How does an antibody grip a patch of β-strands and loops where charged, polar and hydrophobic side chains lie close together? Covering nonpolar surface generally helps, but burying a charge or an amide has a cost unless a partner replaces the lost water. The target here is a LytR/AlgR family response regulator transcription factor from Bacteroidota, possibly just one domain of it.

Target sequence: RPSPELPETPYLLVNVNKKRVKIFLADILYIESKKEYINIVTSQQAYLTKYPLGEIDQQLDKARFIRIHRSFIVAKEKIRAFNSAEVEIGGEQIPIGRSYKELVLSMLGEPLG

Starting antibody Fv: VH: EVQLVESGGGLVQPGGSLRLSCAASGFTFSDHNMVWVRQAPGKGLEWVAFIRYDGGQKYYADTMKGRFTISRDNSKNTLYLQMNSLRAEDTAVYYCTRGSLRNMTFDVWGQGTLVTVSS VL: DIQMTQSPSSLSASVGDRVTITCSASSSINEVYWYQQKPGKSPKPWIYRTIFLSSGVPSRFSGSGSGTDFTLTISSLQPEDFATYYCQHNNYTSFTFGQGTKVEIK

The predicted pose of the binder on its target:
């Protein structure tokens, strides 16, 4: 009788300072594009790695992560508050890109009905 | 308007104790790590202590050697530094500062409170 | 643990000069942070993760380095740049500042 497979704890595997580092998705608050780097901000620290934001976007679970700006991907469950221009997450105000507004506000549920 | 305001500084004799407070406003205090940094008159910056956003981790500079205790009360948006067994070399302006996870910097600083330990 | 030693401790320079401040770590570190402090004021973040300028920092500032040796450079010194600059090692559990470099008017 087969047992149901337990899901593997999802993580990103990235190069930080010449080491392969596991960054668990549950710890990620948001990811920011900075020149040729992405800055992966977690509840404990931030990791800087050379990697395209678009490729990380493709790897991430869309139910958990939402691209809100050409330079930002945020963890949906970590958003504390939002309006039409920005989300509040991790003590920061992260802008919603102009071309992202309709989709993002639809996905988050407009706060005023 | 993000603001940090230190208080509790003053004149104290060597061997004495003093408790500093830092009132935070304009941001969600419980989202941020907090830090004490001091500066002796005419001298450089010296890190004193760090406390994680939830109070679950604390780190101290080696020079504080169990004499200082950092704590926070997230329900009151207040950071504390208990200083015991004070010495003349502890004379400094003590700054409360906020840790930024994004840039890993100390991004918001109070104006400081002066502690004078006179011999 | 890590000691951060800045050089020079102070310098005098004229507006328009190129200024270089160095910071040496007692052992290899991944990155360095820089703060600016003007007299009577609290410090401000200036350069983070060795090379990135904090918000509002003019493009005449740059940071570089790796291993044990790091630099902050001002390409053309301006009147508002006269201040003390501190480097910092930050490994998320320990936060050691250098002793500072005071940049003064010649």
């Amino acid at each position: 009788r087969p047992s149901p497979e337990l899901p593997e704890t999802p993580y990103l595997l990235v190069n930080v300072n010449k080491k392969r580092v596991k960054i668990f998705l549950a710890d990620i608050l948001y990811i920011e594009s900075k020149k040729e780097y992405i800055n992966i901000v977690t509840s404990q620290q931030a990791y800087l790695t050379k990697y395209p934001l678009g490729e990380i976007d493709q790897q991430l679970d869309k139910a958990r992560f939402i691209r809100i700006h050409r330079s930002f991907i945020v963890a949906k469950e970590k958003i504390r508050a939002f309006n039409s221009a920005e989300v509040e997450i991790g003590g920061e105000q992260i802008p919603i890109g102009r071309s992202y507004k309709e989709l993002v506000l639809s996905m988050l549920g407009e706060p005023l009905g | 308007e993000v603001q940090l305001v230190e208080s509790g500084g003053g004149l104290v004799q060597p061997g004495g104790s003093l408790r500093l407070s830092c009132a935070a406003s304009g941001f969600t205090f419980s989202d941020h790590n907090m830090v004490w940094v001091r500066q002796a008159p005419g001298k450089g910056l010296e890190w004193v202590a760090f406390i994680r956003y939830d109070g679950g981790q604390k780190y101290y500079a080696d020079t504080m050697k169990g004499r200082f205790t950092i704590s926070r009360d997230n329900s009151k948006n207040t950071l504390y530094l208990q200083m015991n067994s004070l010495r003349a070399e502890d004379t400094a302006v003590y700054y409360c500062t906020r840790g930024s996870l994004r840039n890993m910097t100390f991004d918001v600083w109070g104006q400081g409170t002066l502690v004078t330990v006179s011999s | 643990d890590i000691q951060m030693t800045q050089s020079p401790s102070s310098l005098s320079a004229s507006v328009g000069d190129r200024v270089t401040i160095t910071c040496s770590a007692s052992s290899s570190i991944n990155e360095v942070y820089w703060y600016q402090q003007k007299p009577g004021k609290s410090p401000k973040p200036w350069i983070y993760r060795t090379i990135f300028l904090s918000s509002g920092v003019p493009s005449r500032f740059s940071g570089s380095g790796s291993g044990t040796d790091f630099t902050l450079t001002i390409s053309s010194l301006q009147p508002e740049d006269f201040a003390t600059y501190y480097c910092q090692h930050n490994n998320y559990t320990s936060f050691t500042f250098g002793q500072g470099t005071k940049v003064e008017i010649k």

All structures and binding outcomes here are predictions, with no experimental measurements behind them. H: and L: mark the binder's heavy and light chains, unprefixed residues belong to the target, and numbering runs sequentially along each chain. Each mutant is made from and compared with the template, the best design so far.

## Mutant 1

Q: If the binder carried H: tyrosine 53 to serine and L: phenylalanine 52 to serine, would its predicted binding get stronger?

A: No, it would weaken greatly. L:Phe52 in CDR-L2 rests against Lys34, Tyr37 and Leu48, while H:Tyr53 in CDR-H2 only grazes Ser43 and Gln44. The mutant has no reliable placement on the target. Lost phenylalanine packing is a plausible cause, but this pairing cannot separate the changes.

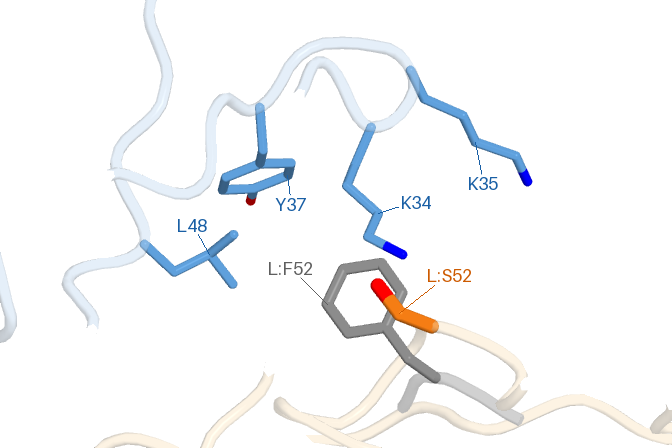
L: phenylalanine 52 (gray) to serine (orange), with target Lys34, Tyr37 and Leu48 in blue. The close-ups each come from a single predicted structure, whose polar contacts are dashed; some don't hold up in repeat predictions, and the text doesn't count them.

## Mutant 2

Q: True or false: L: tyrosine 48 to glutamate would cost the binder some predicted binding.

A: True, much is lost. This framework tyrosine lies against Lys34 and hydrogen-bonds to it. Glutamate could in principle pair with lysine, but no convincing complex emerges, suggesting that charge cannot replace the phenol ring.

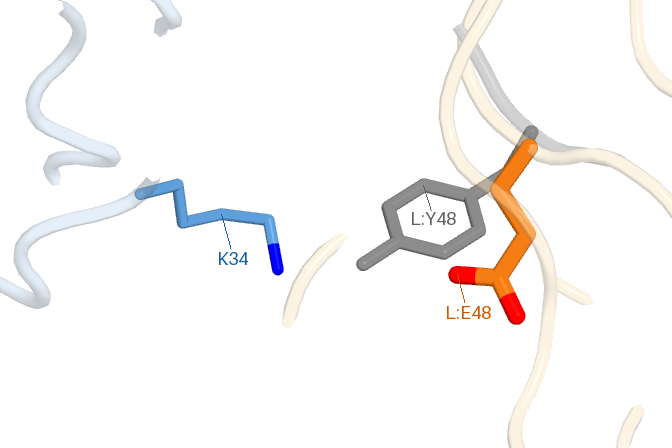
L: tyrosine 48 to glutamate near Lys34, overlaid on the template's pose.

## Mutant 3

Q: In your view, do H: leucine 101 to methionine and L: tyrosine 92 to serine make the binder stick better?

A: No, predicted binding is far worse. H:Leu101 in CDR-H3 contacts Ser43, and L:Tyr92 in CDR-L3 contacts Gln45. Both changes face one target loop, and with the new geometry uncertain, neither can be singled out.

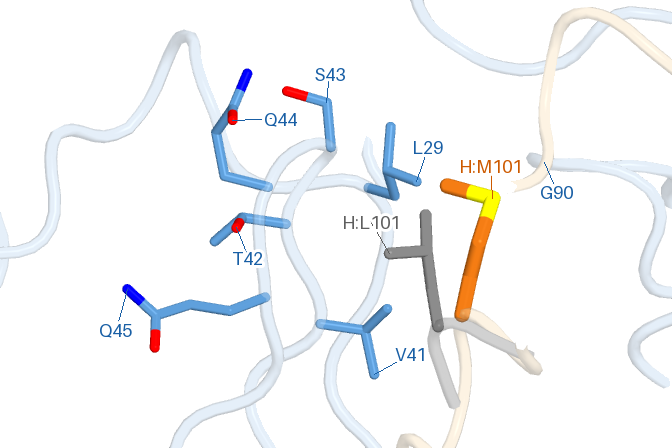
H: leucine 101 to methionine near Val41, Ser43 and Gln45.

## Mutant 4

Q: With H: arginine 52 to serine, would modelled binding get stronger?

A: No, it would fall sharply. This CDR-H2 arginine only brushes Gln44, yet the mutant cannot be placed with confidence. So slight a contact does not explain the loss.

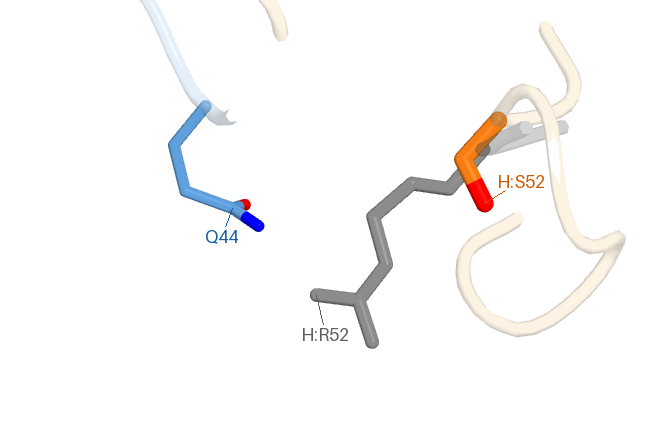
H: arginine 52 to serine near Gln44.

## Mutant 5

Q: True or false: L: asparagine 30 to leucine would cost some binding.

A: True, the predicted loss is large. L:Asn30 in CDR-L1 sits against Asn17, and the leucine mutant has no dependable pose. Leucine is similar in size but cannot hydrogen-bond through its side chain, so this spot may prefer polarity.

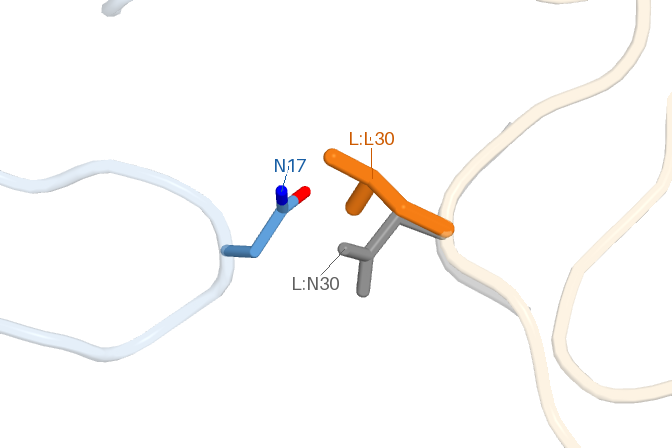
L: asparagine 30 to leucine near Asn17, overlaid on the template's pose.

## Mutant 6

Q: Would you expect H: methionine 104 to tryptophan to make the binder stick better?

A: No, computed binding is much worse. H:Met104 in CDR-H3 nestles against Gln45 and Ala46. A bulky, rigid indole may not fit where flexible methionine does, though there is no trustworthy structure to confirm a clash.

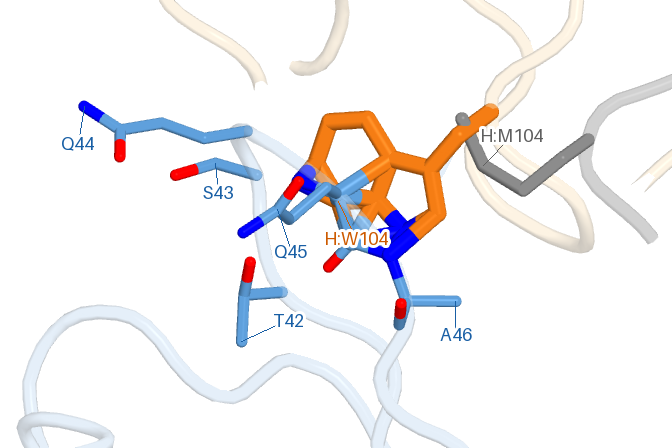
H: methionine 104 to tryptophan near Gln45 and Ala46.

## Mutant 7

Q: If the binder carried L: tyrosine 48 to isoleucine, would predicted binding strengthen?

A: No, it would weaken severely. Isoleucine offers Lys34 nonpolar surface but no ring or hydroxyl, and the pose becomes uncertain. Taken with glutamate, this suggests that tyrosine's combination of packing and hydrogen bonding matters.

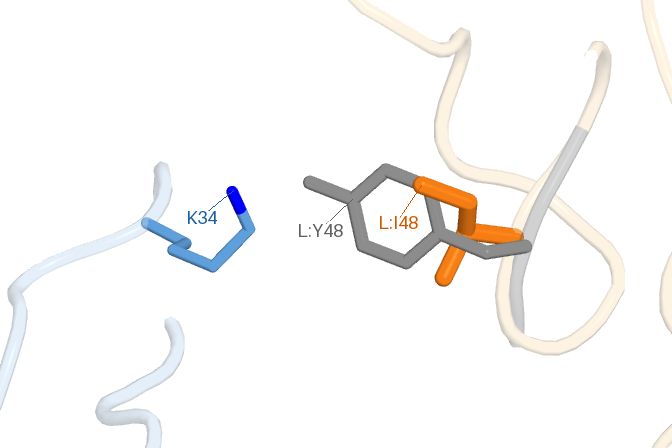
L: tyrosine 48 to isoleucine near Lys34, overlaid on the template's pose.

## Mutant 8

Q: True or false: L: phenylalanine 52 to leucine would cost some binding.

A: True, modelled binding drops steeply. Leucine is still hydrophobic, yet no reliable complex results. Spanning Lys34, Tyr37 and Leu48 probably takes the broad, flat ring.

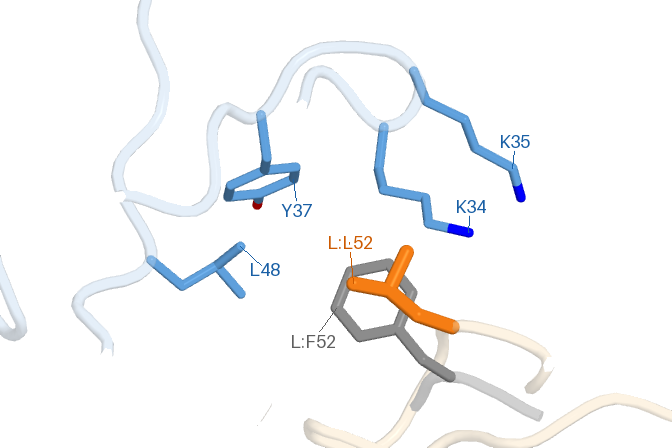
L: phenylalanine 52 to leucine near Lys34, Tyr37 and Leu48.

## Mutant 9

Q: What is your view: does H: aspartate 31 to leucine help the binder stick?

A: No, it makes predicted binding far worse. H:Asp31 in CDR-H1 forms a salt bridge with Arg80 and touches Gly91, though it also lies near the like-charged Glu88. The mutant finds no clear placement, so the bridge apparently outweighs that repulsion.

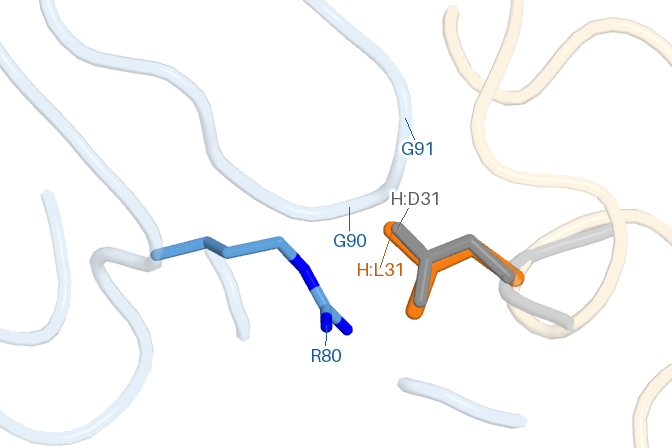
H: aspartate 31 to leucine near Arg80 and Gly91, overlaid on the template's pose.

## Mutant 10

Q: If the binder carried L: tyrosine 92 to asparagine, would predicted binding get stronger?

A: Yes, it would, and this mutant becomes the template. Tyrosine leans on Gln45, whereas asparagine only skims Gln44 and Gln45. Meanwhile H:Tyr53 gains a hydrogen bond to Gln44. The smaller amide may let this polar loop settle better between the chains.

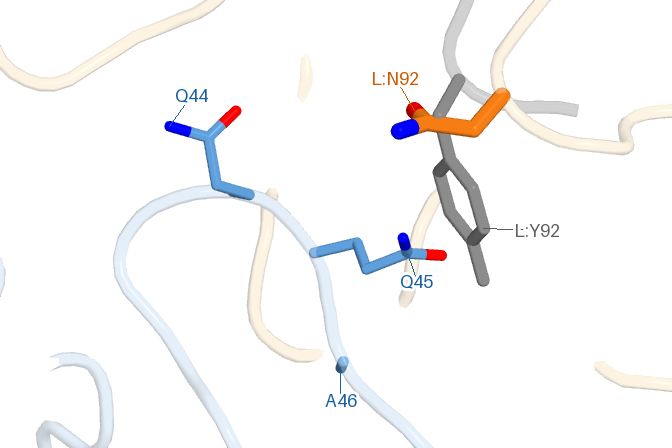
L: tyrosine 92 to asparagine near Gln44 and Gln45.

## Mutant 11

Q: True or false: H: arginine 102 to lysine would cost some binding.

A: True, the computed loss is large. H:Arg102 in CDR-H3 forms salt bridges with Glu32 and Glu92, and its backbone hydrogen-bonds to Asn39. Lysine keeps the charge but gives no credible pose. Reaching both glutamates likely requires arginine's longer, forked side chain.

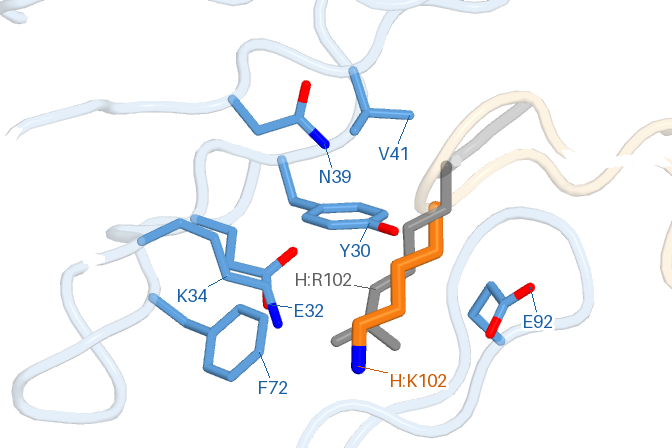
H: arginine 102 to lysine near Tyr30, Glu32, Asn39 and Glu92.

## Mutant 12

Q: Do you think L: arginine 49 to methionine makes the binder stick better?

A: No, predicted binding stays roughly level, and the template keeps arginine. In CDR-L2, methionine preserves the Leu48 contact and trades a hydrogen bond to the Ala46 backbone for packing there. H:Asn33 gains a hydrogen bond to the Gln44 backbone and L:Asn92 settles against Gln45, while H:Tyr53 loses its bond to Gln44. These shifts seem to cancel.

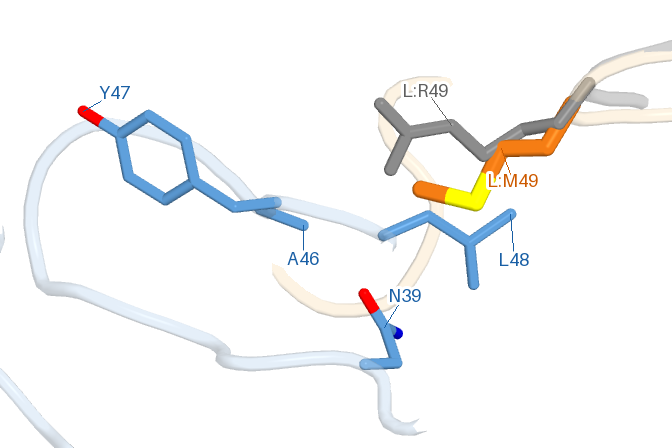
L: arginine 49 to methionine near Ala46 and Leu48.

## Mutant 13

Q: With H: tyrosine 53 to leucine, would modelled binding get stronger?

A: Yes, and the change joins the template. Tyrosine contacts Ser43 and hydrogen-bonds to Gln44, whereas leucine merely grazes Ser43. H:Met104 also loses its Gln45 contact, and H:Asp31 comes near Glu88. These apparent losses leave the gain unexplained.

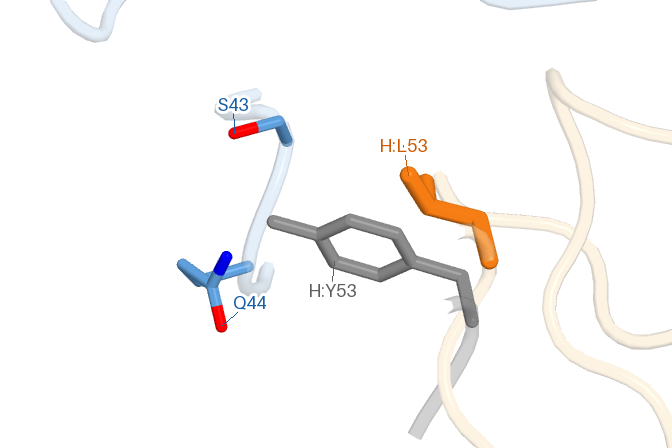
H: tyrosine 53 to leucine near Ser43 and Gln44.

## Mutant 14

Q: True or false: H: leucine 53 to isoleucine would cost some binding.

A: False; predicted binding is about the same, and leucine stays. Both isomers scarcely reach Ser43, so their branching probably matters little.

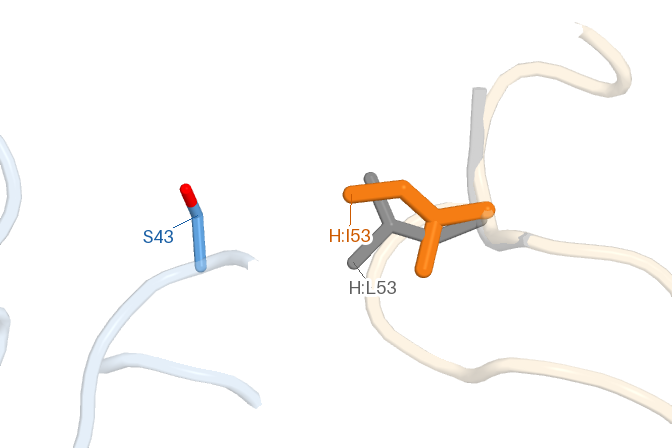
H: leucine 53 to isoleucine near Ser43.

## Mutant 15

Q: In your view, do H: glycine 99 to tyrosine and L: asparagine 30 to threonine make the binder stick better?

A: Yes, predicted binding improves, and both are kept. L:Thr30 retains the Asn17 contact and adds a hydrogen bond, consistent with a polar preference there. H:Tyr99, like the glycine, makes no lasting target contact but might reshape CDR-H3. H:Leu101 now also reaches Val41 and Gln45, while H:Asp31 loses a hydrogen bond to the Gly91 backbone. Neither change can be credited alone.

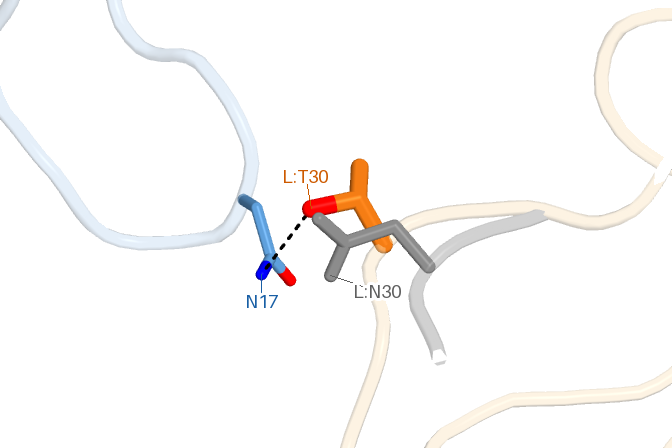
L: asparagine 30 to threonine near Asn17.

## What this target wants

Mutant 15 is the best design overall, with a confidently modelled interface and far better predicted binding than the start. It carries H:Leu53, H:Tyr99, L:Thr30 and L:Asn92.

Final sequence: VH: EVQLVESGGGLVQPGGSLRLSCAASGFTFSDHNMVWVRQAPGKGLEWVAFIRLDGGQKYYADTMKGRFTISRDNSKNTLYLQMNSLRAEDTAVYYCTRYSLRNMTFDVWGQGTLVTVSS VL: DIQMTQSPSSLSASVGDRVTITCSASSSITEVYWYQQKPGKSPKPWIYRTIFLSSGVPSRFSGSGSGTDFTLTISSLQPEDFATYYCQHNNNTSFTFGQGTKVEIK

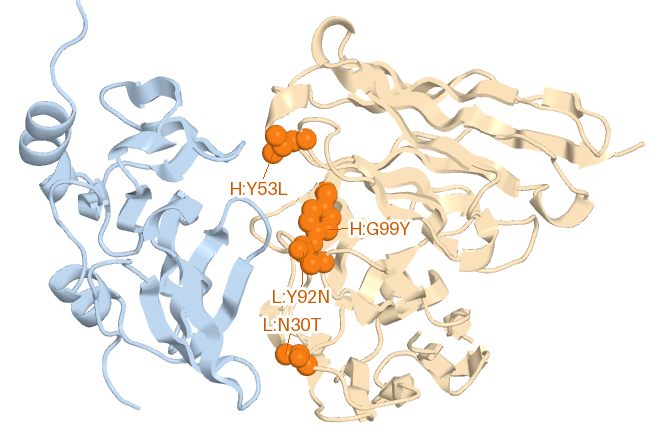
The final complex, with the target pale blue, the binder pale orange and the side chains that differ from the start as orange spheres.

The predictions favor matched charges and aromatic packing over the strands: H:Arg102 between Glu32 and Glu92, H:Asp31 opposite Arg80, L:Tyr48 on Lys34, and L:Phe52 across Lys34, Tyr37 and Leu48. At the loops they favor polar partners. In the final model, L:Thr30 hydrogen-bonds to Asn17, H:Arg52 to Gln44, and L:Asn92 to the Gln44 backbone, while H:Leu101 and H:Met104 supply nonpolar packing from Val41 to Ala46.

There is latitude at H:53, where leucine and isoleucine fare alike, and at L:49, which accepts methionine. The predictions argue against removing the rings at L:48 or L:52, placing leucine at H:31 or L:30, shortening H:Arg52 to serine, enlarging H:Met104 to tryptophan, or treating lysine as a substitute for H:Arg102.